A nanobody against a lipid A biosynthesis N-terminal domain protein

The starting design was a 114-residue nanobody, modelled against a largely helical site on a lipid A biosynthesis N-terminal domain-containing protein from Pseudomonadota. All structures and binding effects here were model predictions, and experiments might show otherwise.

Target sequence: MNFISFLSTQIEKGAIFLNELIIVILPFMEPYLLDHPEAIMITIGFGGQALFATRFIIQWISSENAGKSVIPIAFWYFSISGGLVLLTYAIWRQDPVIIAGQSVGVFIYARNLYFIYREKKLENNS

Starting nanobody: QVQLVESGGGLVQVGGSLRLSCVVSGSPFNNYSWGWYRQAPGKRREMVADIRSVGTTYYAGSVKGRFTISRDNAKKTSYLQMNNVKPEDTGVYYCRLTQFDRYWGQGTQVTVSS

Computed backbone of the complex, before any changes:
Amino acid sequence: MNFISFLSTQIEKGAIFLNELIIVILPFMEPYLLDHPEAIMITIGFGGQALFATRFIIQWISSENAGKSVIPIAFWYFSISGGLVLLTYAIWRQDPVIIAGQSVGVFIYARNLYFIYREKKLENNS
Amino acid sequence: QVQLVESGGGLVQVGGSLRLSCVVSGSPFNNYSWGWYRQAPGKRREMVADIRSVGTTYYAGSVKGRFTISRDNAKKTSYLQMNNVKPEDTGVYYCRLTQFDRYWGQGTQVTVSS
């Protein structure tokens, strides 16, 4: 079993735990979750896409209010959270194309947040 | 290209047993989550059994205790052991790689006779 397959297996264990937890909390969901054991991970994947779409909506609203193209700090928070969610989903699917793309993206988003944090720290120390 | 081929279908008497097989080809991976589904005439396709990549199994209530899903990762094959079959088990049986929701097999007919 290669490293990606190992990670995918660990994610599946988490998904199974979430299915069992949902059944305990919301027993009426049991027939659906037993018939669709993959549904939790597919929902997580769509959740990641929604996080990515939200960053563009936030940027659009911020740019309309400013009358020019801007990238608010929230853009980067939605980017990194959506990227991590989609990376988790991609690893579960063992999809090398999406894994590579999301890995690069998460690094870039983290670097942008690091620069923002560093700049604020320098301002506070001056 | 990923392909799934079901086999082992046919005519079986009520109370009898049948084993279905599904082989995947064209995939570089060897650790899959498998689903078996069936479709009776005039009805929607329904889940029968699922085996997660970690080995956890799920069964529809109508087949629990009678059907057993298994797999052989080395052969890239899933099996559905159907025991104590009933007339309502009649239909076309499909396999699927449930992590890859776009790949279905072509189906194999199972007919349960009185």
């Amino acid at each position: 079993m290669n490293f990606i397959s190992f990670l995918s297996t660990q994610i599946e264990k988490g998904a199974i735990f979430l299915n069992e937890l949902i059944i305990v909390i919301l027993p009426f969901m049991e027939p659906y979750l037993l018939d669709h054991p993959e549904a939790i991970m597919i929902t997580i994947g769509f959740g990641g896409q929604a996080l990515f779409a939200t960053r563009f909506i936030i940027q659009w609203i911020s740019s309309e209010n400013a009358g020019k193209s801007v990238i608010p700090i929230a853009f980067w928070y939605f980017s990194i959270s959506g990227g991590l969610v989609l990376l988790t989903y991609a690893i579960w699917r063992q999809d090398p194309v999406i894994i590579a793309g999301q890995s690069v993206g998460v690094f870039i988003y983290a670097r942008n947040l690091y620069f923002i944090y560093r700049e604020k720290k320098l301002e506070n120390n001056s | 290209q990923v392909q799934l081929v079901e086999s082992g279908g046919g005519l079986v008497q009520v109370g009898g047993s049948l084993r279905l097989s599904c082989v995947v080809s064209g995939s570089p991976f060897n650790n899959y989550s498998w689903g078996w589904y069936r479709q009776a005439p005039g009805k929607r396709r329904e889940m029968v059994a699922d085996i997660r990549s970690v080995g956890t199994t799920y069964y529809a209530g109508s087949v629990k205790g009678r059907f057993t899903i298994s797999r052989d990762n080395a052969k890239k094959t899933s099996y559905l052991q159907m025991n104590n079959v009933k007339p309502e088990d009649t239909g076309v049986y499909y396999c699927r790689l449930t992590q890859f929701d776009r790949y279905w097999g072509q189906g194999t007919q199972v007919t349960v006779s009185s």

Numbering ran sequentially along each chain, without an antibody scheme. In the nanobody's CDR1, Asn31 and Ser33 hydrogen-bonded to target Thr9 and Glu12. In CDR2, Arg52 formed a salt bridge with target Glu12 and lay against Ile16 and Pro37, Tyr58 rested on target Leu34 and Pro37, and Asp50 sat near the like charge of target Glu38. In CDR3, Arg96 paired with that glutamate, Gln99 reached target Ser8, Trp92 and Arg93, and Phe100 leaned on Arg93. Every mutation was made in the nanobody, on the best design so far.

The first candidate, S33R with D50E, scored far below the start. Ser33 had bonded to target Glu12, and Asp50 had rested on Pro37. Both replacements were longer and may have crowded the interface, but no reliable pose emerged to show it.

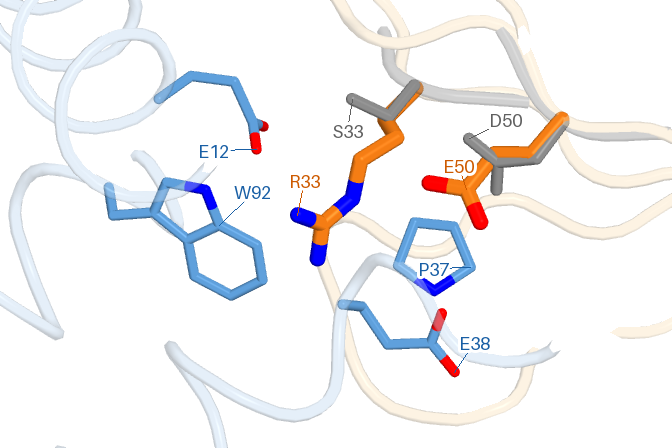
S33R and D50E near target Glu12, Pro37 and Glu38, with old side chains gray, new ones orange and target residues blue. The close-ups each come from a single predicted structure, whose polar contacts are dashed; a bond that most other predictions lack is treated as absent in the text.

S33R with R52K was predicted to be strongly deleterious. Lysine kept the charge that had paired Arg52 with target Glu12 but lacked its flat guanidinium group, while Ser33 again gave way to a bulky residue. The binder could not be placed with confidence.

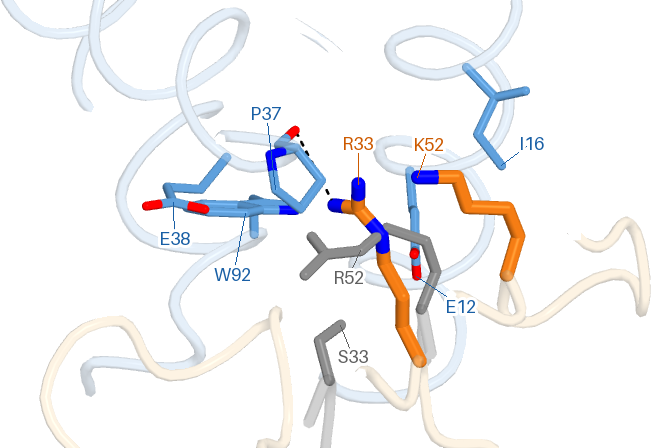
R52K and S33R beside target Glu12, Ile16 and Pro37.

R52G with R96L also scored far below the start. These mutations removed the arginines that had paired with target Glu12 and Glu38. Losing positive charge opposite an acidic surface was a plausible cause, though the pose was too uncertain to check.

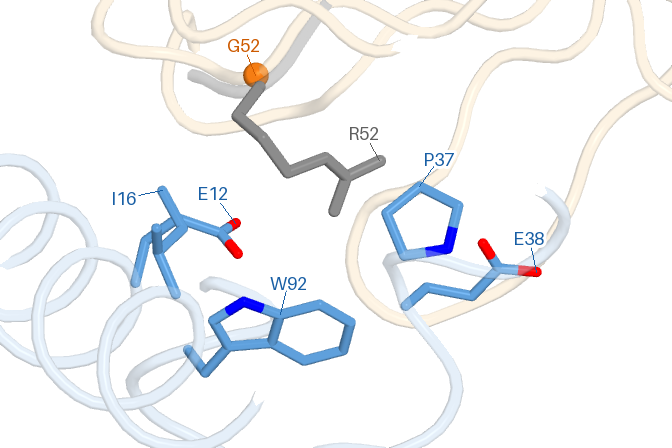
R52G near target Glu12, Ile16 and Pro37.

Q99K with F100Q, in CDR3, was predicted to be strongly beneficial and became the best design so far. Lys99 gave up the hydrogen bond to target Ser8, kept the one to the Trp92 backbone, and lay along Trp92 and Arg93. Gln100 took over the contact with Arg93. The binder shifted: its Phe29 and Asn31 let go of target Gln94 and Thr9, Ser33 settled on target Pro37, and framework Tyr37 bonded to target Asp35. Lysine's long chain and charged tip may have suited the tryptophan and its backbone, but neither mutation could be credited alone.

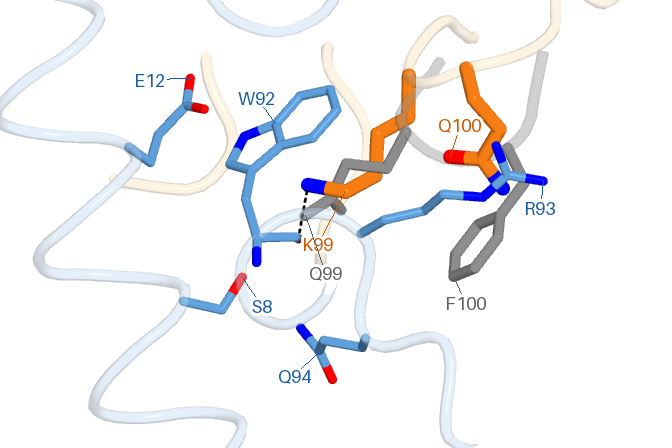
Q99K and F100Q with target Ser8, Trp92 and Arg93.

On that new background, S33N with R96K scored far lower. Asn33 traded the contact with target Pro37 for hydrogen bonds to Glu12 and Glu38, while Lys96 found no lasting partner where arginine had touched Pro37. The pose moved, and binder Tyr37 and Tyr58 lost their bonds to target Asp35 and Glu20. The new hydrogen bonds apparently did not repay those losses.

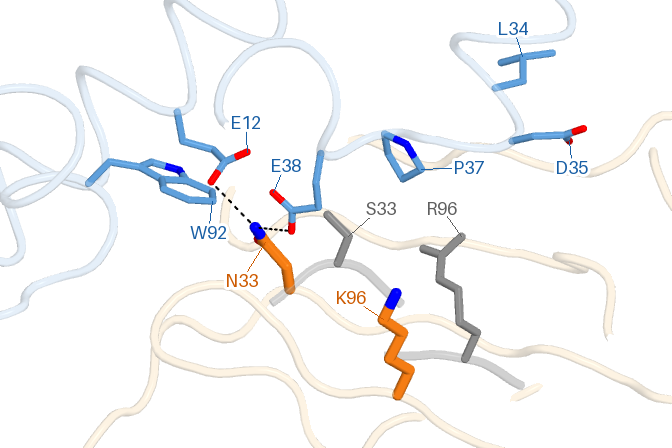
S33N and R96K near target Glu12, Pro37 and Glu38.

R96P with R102W was predicted to be highly deleterious, and gave no dependable pose. In CDR3, Arg96 had touched target Pro37, and Arg102 had formed a salt bridge with Asp35 and hydrogen bonds to its backbone and to His36. Tryptophan could not supply that charge, and proline may have distorted the base of the loop.

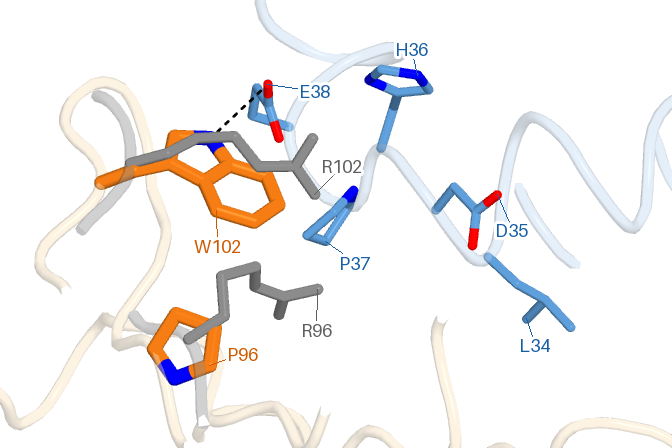
R102W and R96P beside target Asp35, His36 and Pro37.

R52H with K99P fell far below the best design so far. Arg52 had covered target Ile16 and Pro37, and Lys99 had bonded to the Trp92 backbone. Histidine had less reach and proline no donor for that bond, although the model could not settle where the binder went.

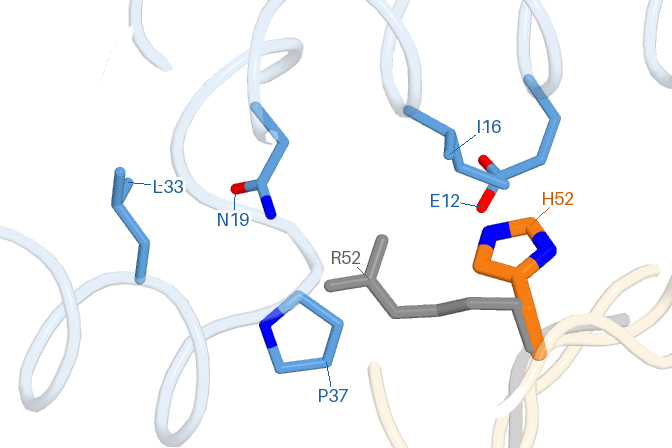
R52H near target Glu12, Ile16 and Pro37.

The CDR2 pair D50L and R52L scored far below it too. Asp50 had only grazed target Pro37, while Arg52 had lain across Ile16 and Pro37. Leucines might have suited these nonpolar residues, yet no convincing pose appeared, perhaps because the nearby Glu12 favored a positive charge.

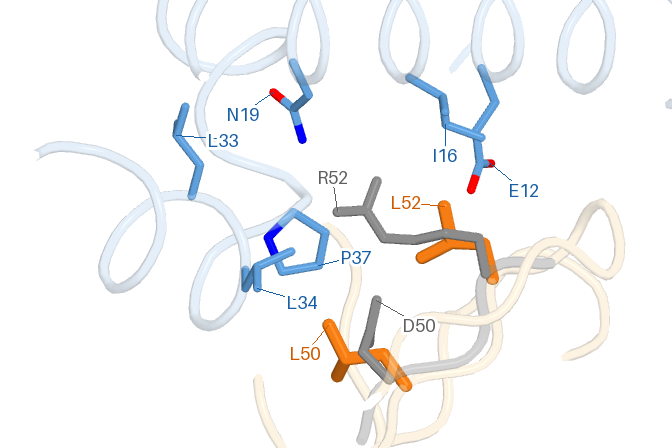
R52L and D50L with target Glu12, Ile16, Leu34 and Pro37.

For D50E with Q100R, the prediction was strongly deleterious. The first mutation lengthened an acid beside target Pro37, and the second put a positive charge where Gln100 had met target Arg93. Repulsion between the arginines was possible, but the placement was too doubtful to tell.

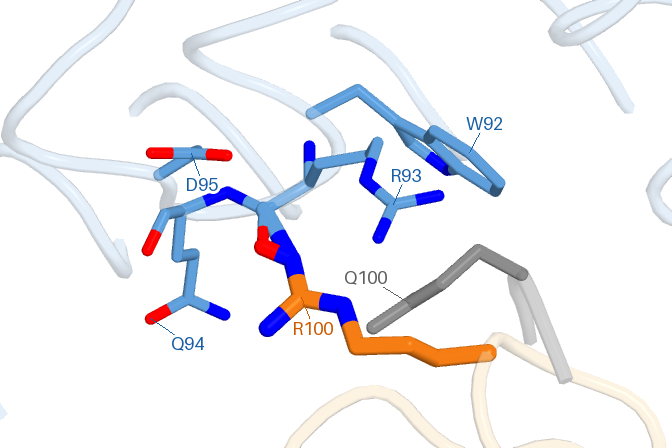
Q100R near target Trp92, Arg93 and Gln94.

R96A with Q100Y scored above the best design so far and replaced it, keeping Lys99. Ala96 had no lasting target contact, while Tyr100 rested on Arg93, plausibly because an aromatic face suits a guanidinium group. Binder Val54, Tyr58 and Thr98 gained contacts with target Lys13, Asn19 and Glu38, respectively. Binder Tyr37 left target Asp35, and Arg102 lost its salt bridge there. Arg96 was thus dispensable in this setting, though the gain belonged to the pair.

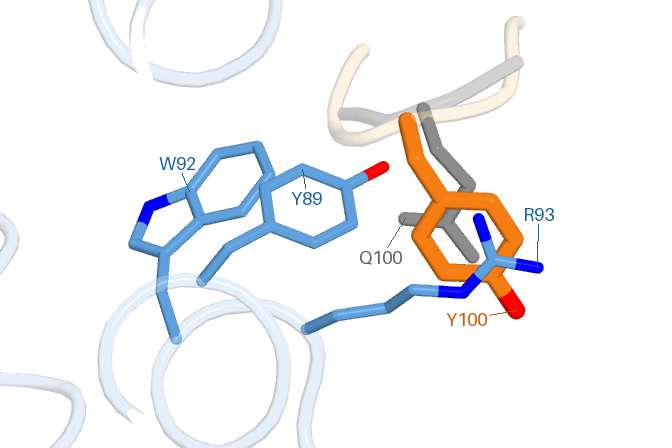
Q100Y beside target Tyr89, Trp92 and Arg93.

Against this design, Y58L with T98F was predicted to be strongly deleterious. Tyr58 had hydrogen-bonded to target Asn19 and Glu20 while resting on Leu34, and leucine could not make those bonds. Phenylalanine may also have been too large for the place Thr98 held against target Pro37 and Glu38. No trustworthy pose was found.

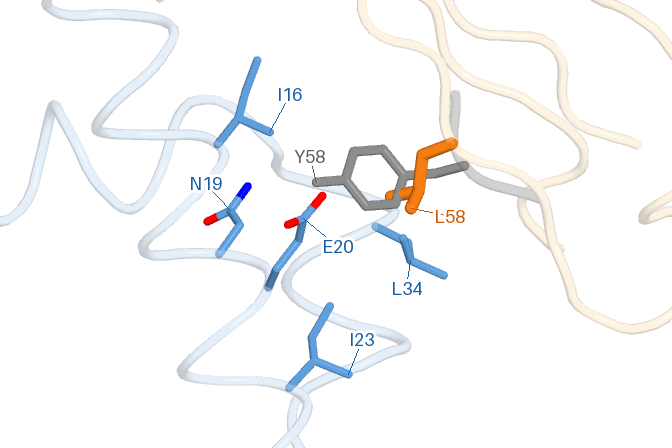
Y58L near target Asn19, Glu20 and Leu34.

S53M with K99I scored far lower. The binder adopted a different pose, in which Met53 lay against target Glu12, Ile16, Pro37 and Glu38, whereas serine had only brushed Glu12. Ile99 sat on target Lys13 and Ile16, away from Trp92. These new nonpolar side chains seemed a poor exchange for the original arrangement.

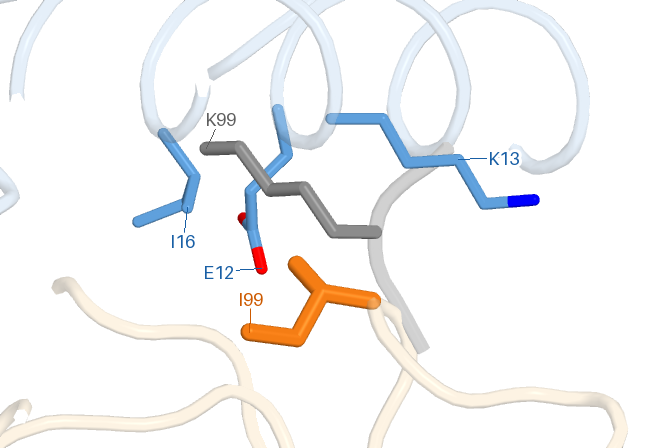
K99I with target Glu12, Lys13 and Ile16, the old binder overlaid on the new pose.

Y59I with T98N came in far below the best design so far. Tyr59, in CDR2, had scarcely reached target Leu34, while Thr98 had sat against Pro37 and Glu38. Asparagine lacked threonine's methyl group, but with the pose unresolved, the contacts did not explain the drop.

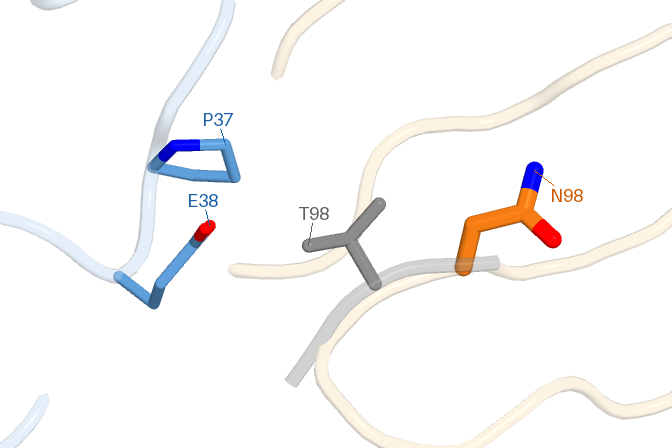
T98N beside target Pro37 and Glu38.

K99Q with Y100F, which restored the starting residues at both positions, was predicted to be highly deleterious. Gln99 only skimmed target Glu38 and Trp92, losing the backbone bond, while Phe100 touched Arg93 and Ile42. Binder Asn30 and Asn31 gained bonds to target Gln94 and Ser8, but Arg52 lost its salt bridge to Glu12. Only Ala96 separated this candidate from the start, suggesting that alanine alone could not account for the progress.

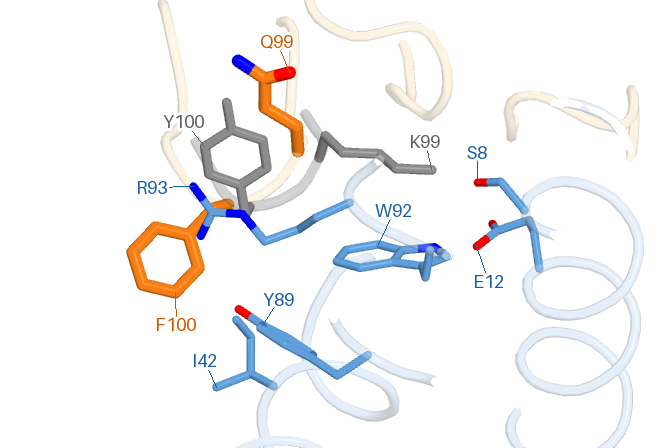
Y100F and K99Q with target Ile42, Trp92 and Arg93.

R52W with Y58L scored far below the best design so far, with no clear pose. Together they removed the groups behind CDR2's salt bridge to target Glu12 and its hydrogen bonds to Asn19 and Glu20. Hydrophobic bulk was probably no substitute.

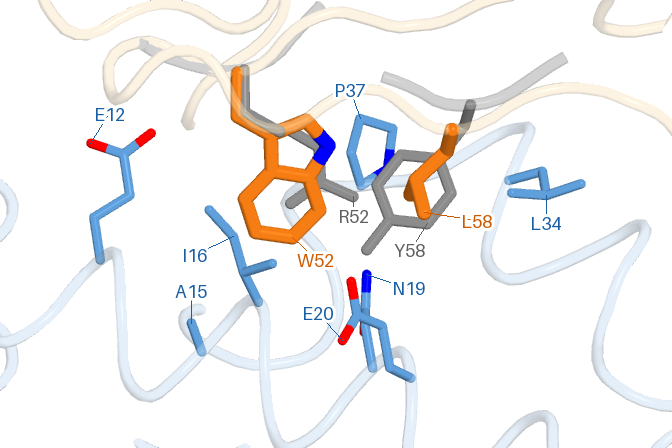
R52W and Y58L near target Glu12, Ile16, Asn19 and Glu20.

D50E with R52D was likewise predicted to be strongly deleterious. Asp50 had made only slight contact with target Pro37, but Arg52 had paired with Glu12. Reversing its charge would be expected to repel that glutamate, although the binder's position remained uncertain.

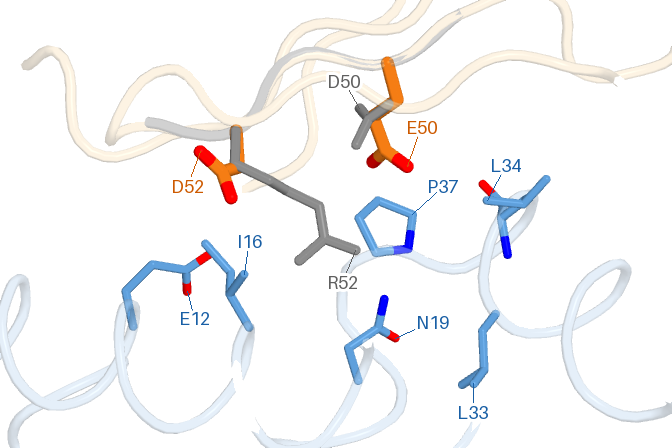
R52D and D50E near target Glu12, Ile16 and Pro37.

T56D with K99Q scored far lower and yielded no reliable placement. Thr56, in CDR2, had rested on target Ile16, an unpromising neighbor for a carboxylate. Glutamine again displaced the lysine bonded to the Trp92 backbone, and either change could have been responsible.

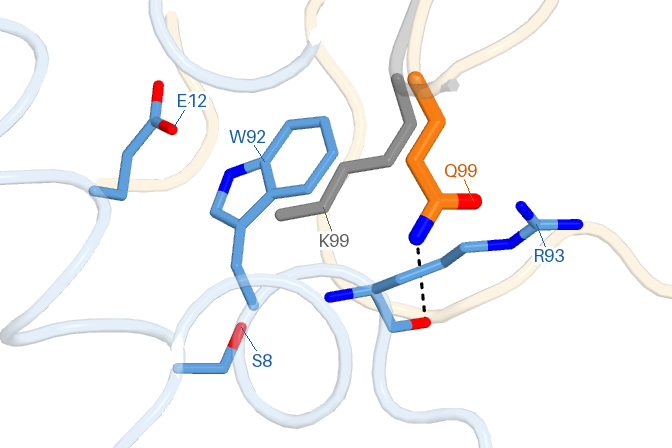
K99Q with target Ser8, Trp92 and Arg93.

The best design overall carried R96A, Q99K and F100Y relative to the start. It scored far above the starting design, and its predicted interface was moderately confident.

Final nanobody: QVQLVESGGGLVQVGGSLRLSCVVSGSPFNNYSWGWYRQAPGKRREMVADIRSVGTTYYAGSVKGRFTISRDNAKKTSYLQMNNVKPEDTGVYYCALTKYDRYWGQGTQVTVSS

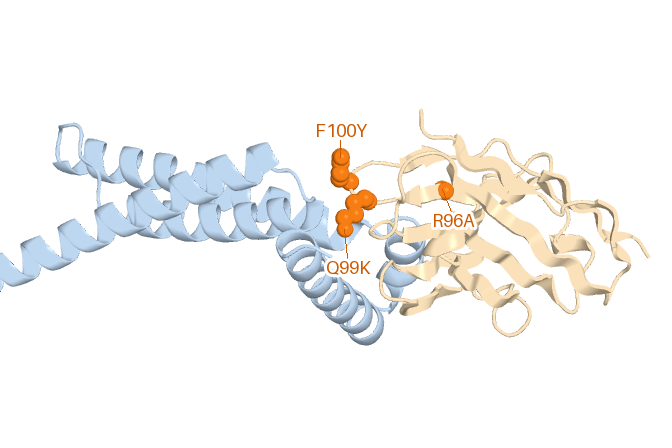
The final complex, with the target pale blue, the binder pale orange and side chains that differ from the start as orange spheres.

For this target, the predictions favored positive and hydrogen-bonding side chains that could also lie against nonpolar surface. Binder Arg52 paired with target Glu12 while covering Ile16 and Pro37, and binder Tyr58 bonded to Asn19 and Glu20 while resting on Leu34. In CDR3, the preferred combination was lysine at 99 against target Trp92, tyrosine at 100 against Arg93, and alanine at 96, with Arg102 reaching the target's Asp35 backbone and Glu38. Small residues completed the fit, with binder Ser33 and Thr98 on target Pro37, Val54 on Lys13 and Thr56 on Ile16.

The predictions disfavored replacing Arg52, Tyr58, Lys99 or Arg102, enlarging positions 33, 50 or 98, and placing proline in CDR3. Because every candidate changed two residues, these preferences described combinations more securely than any single position.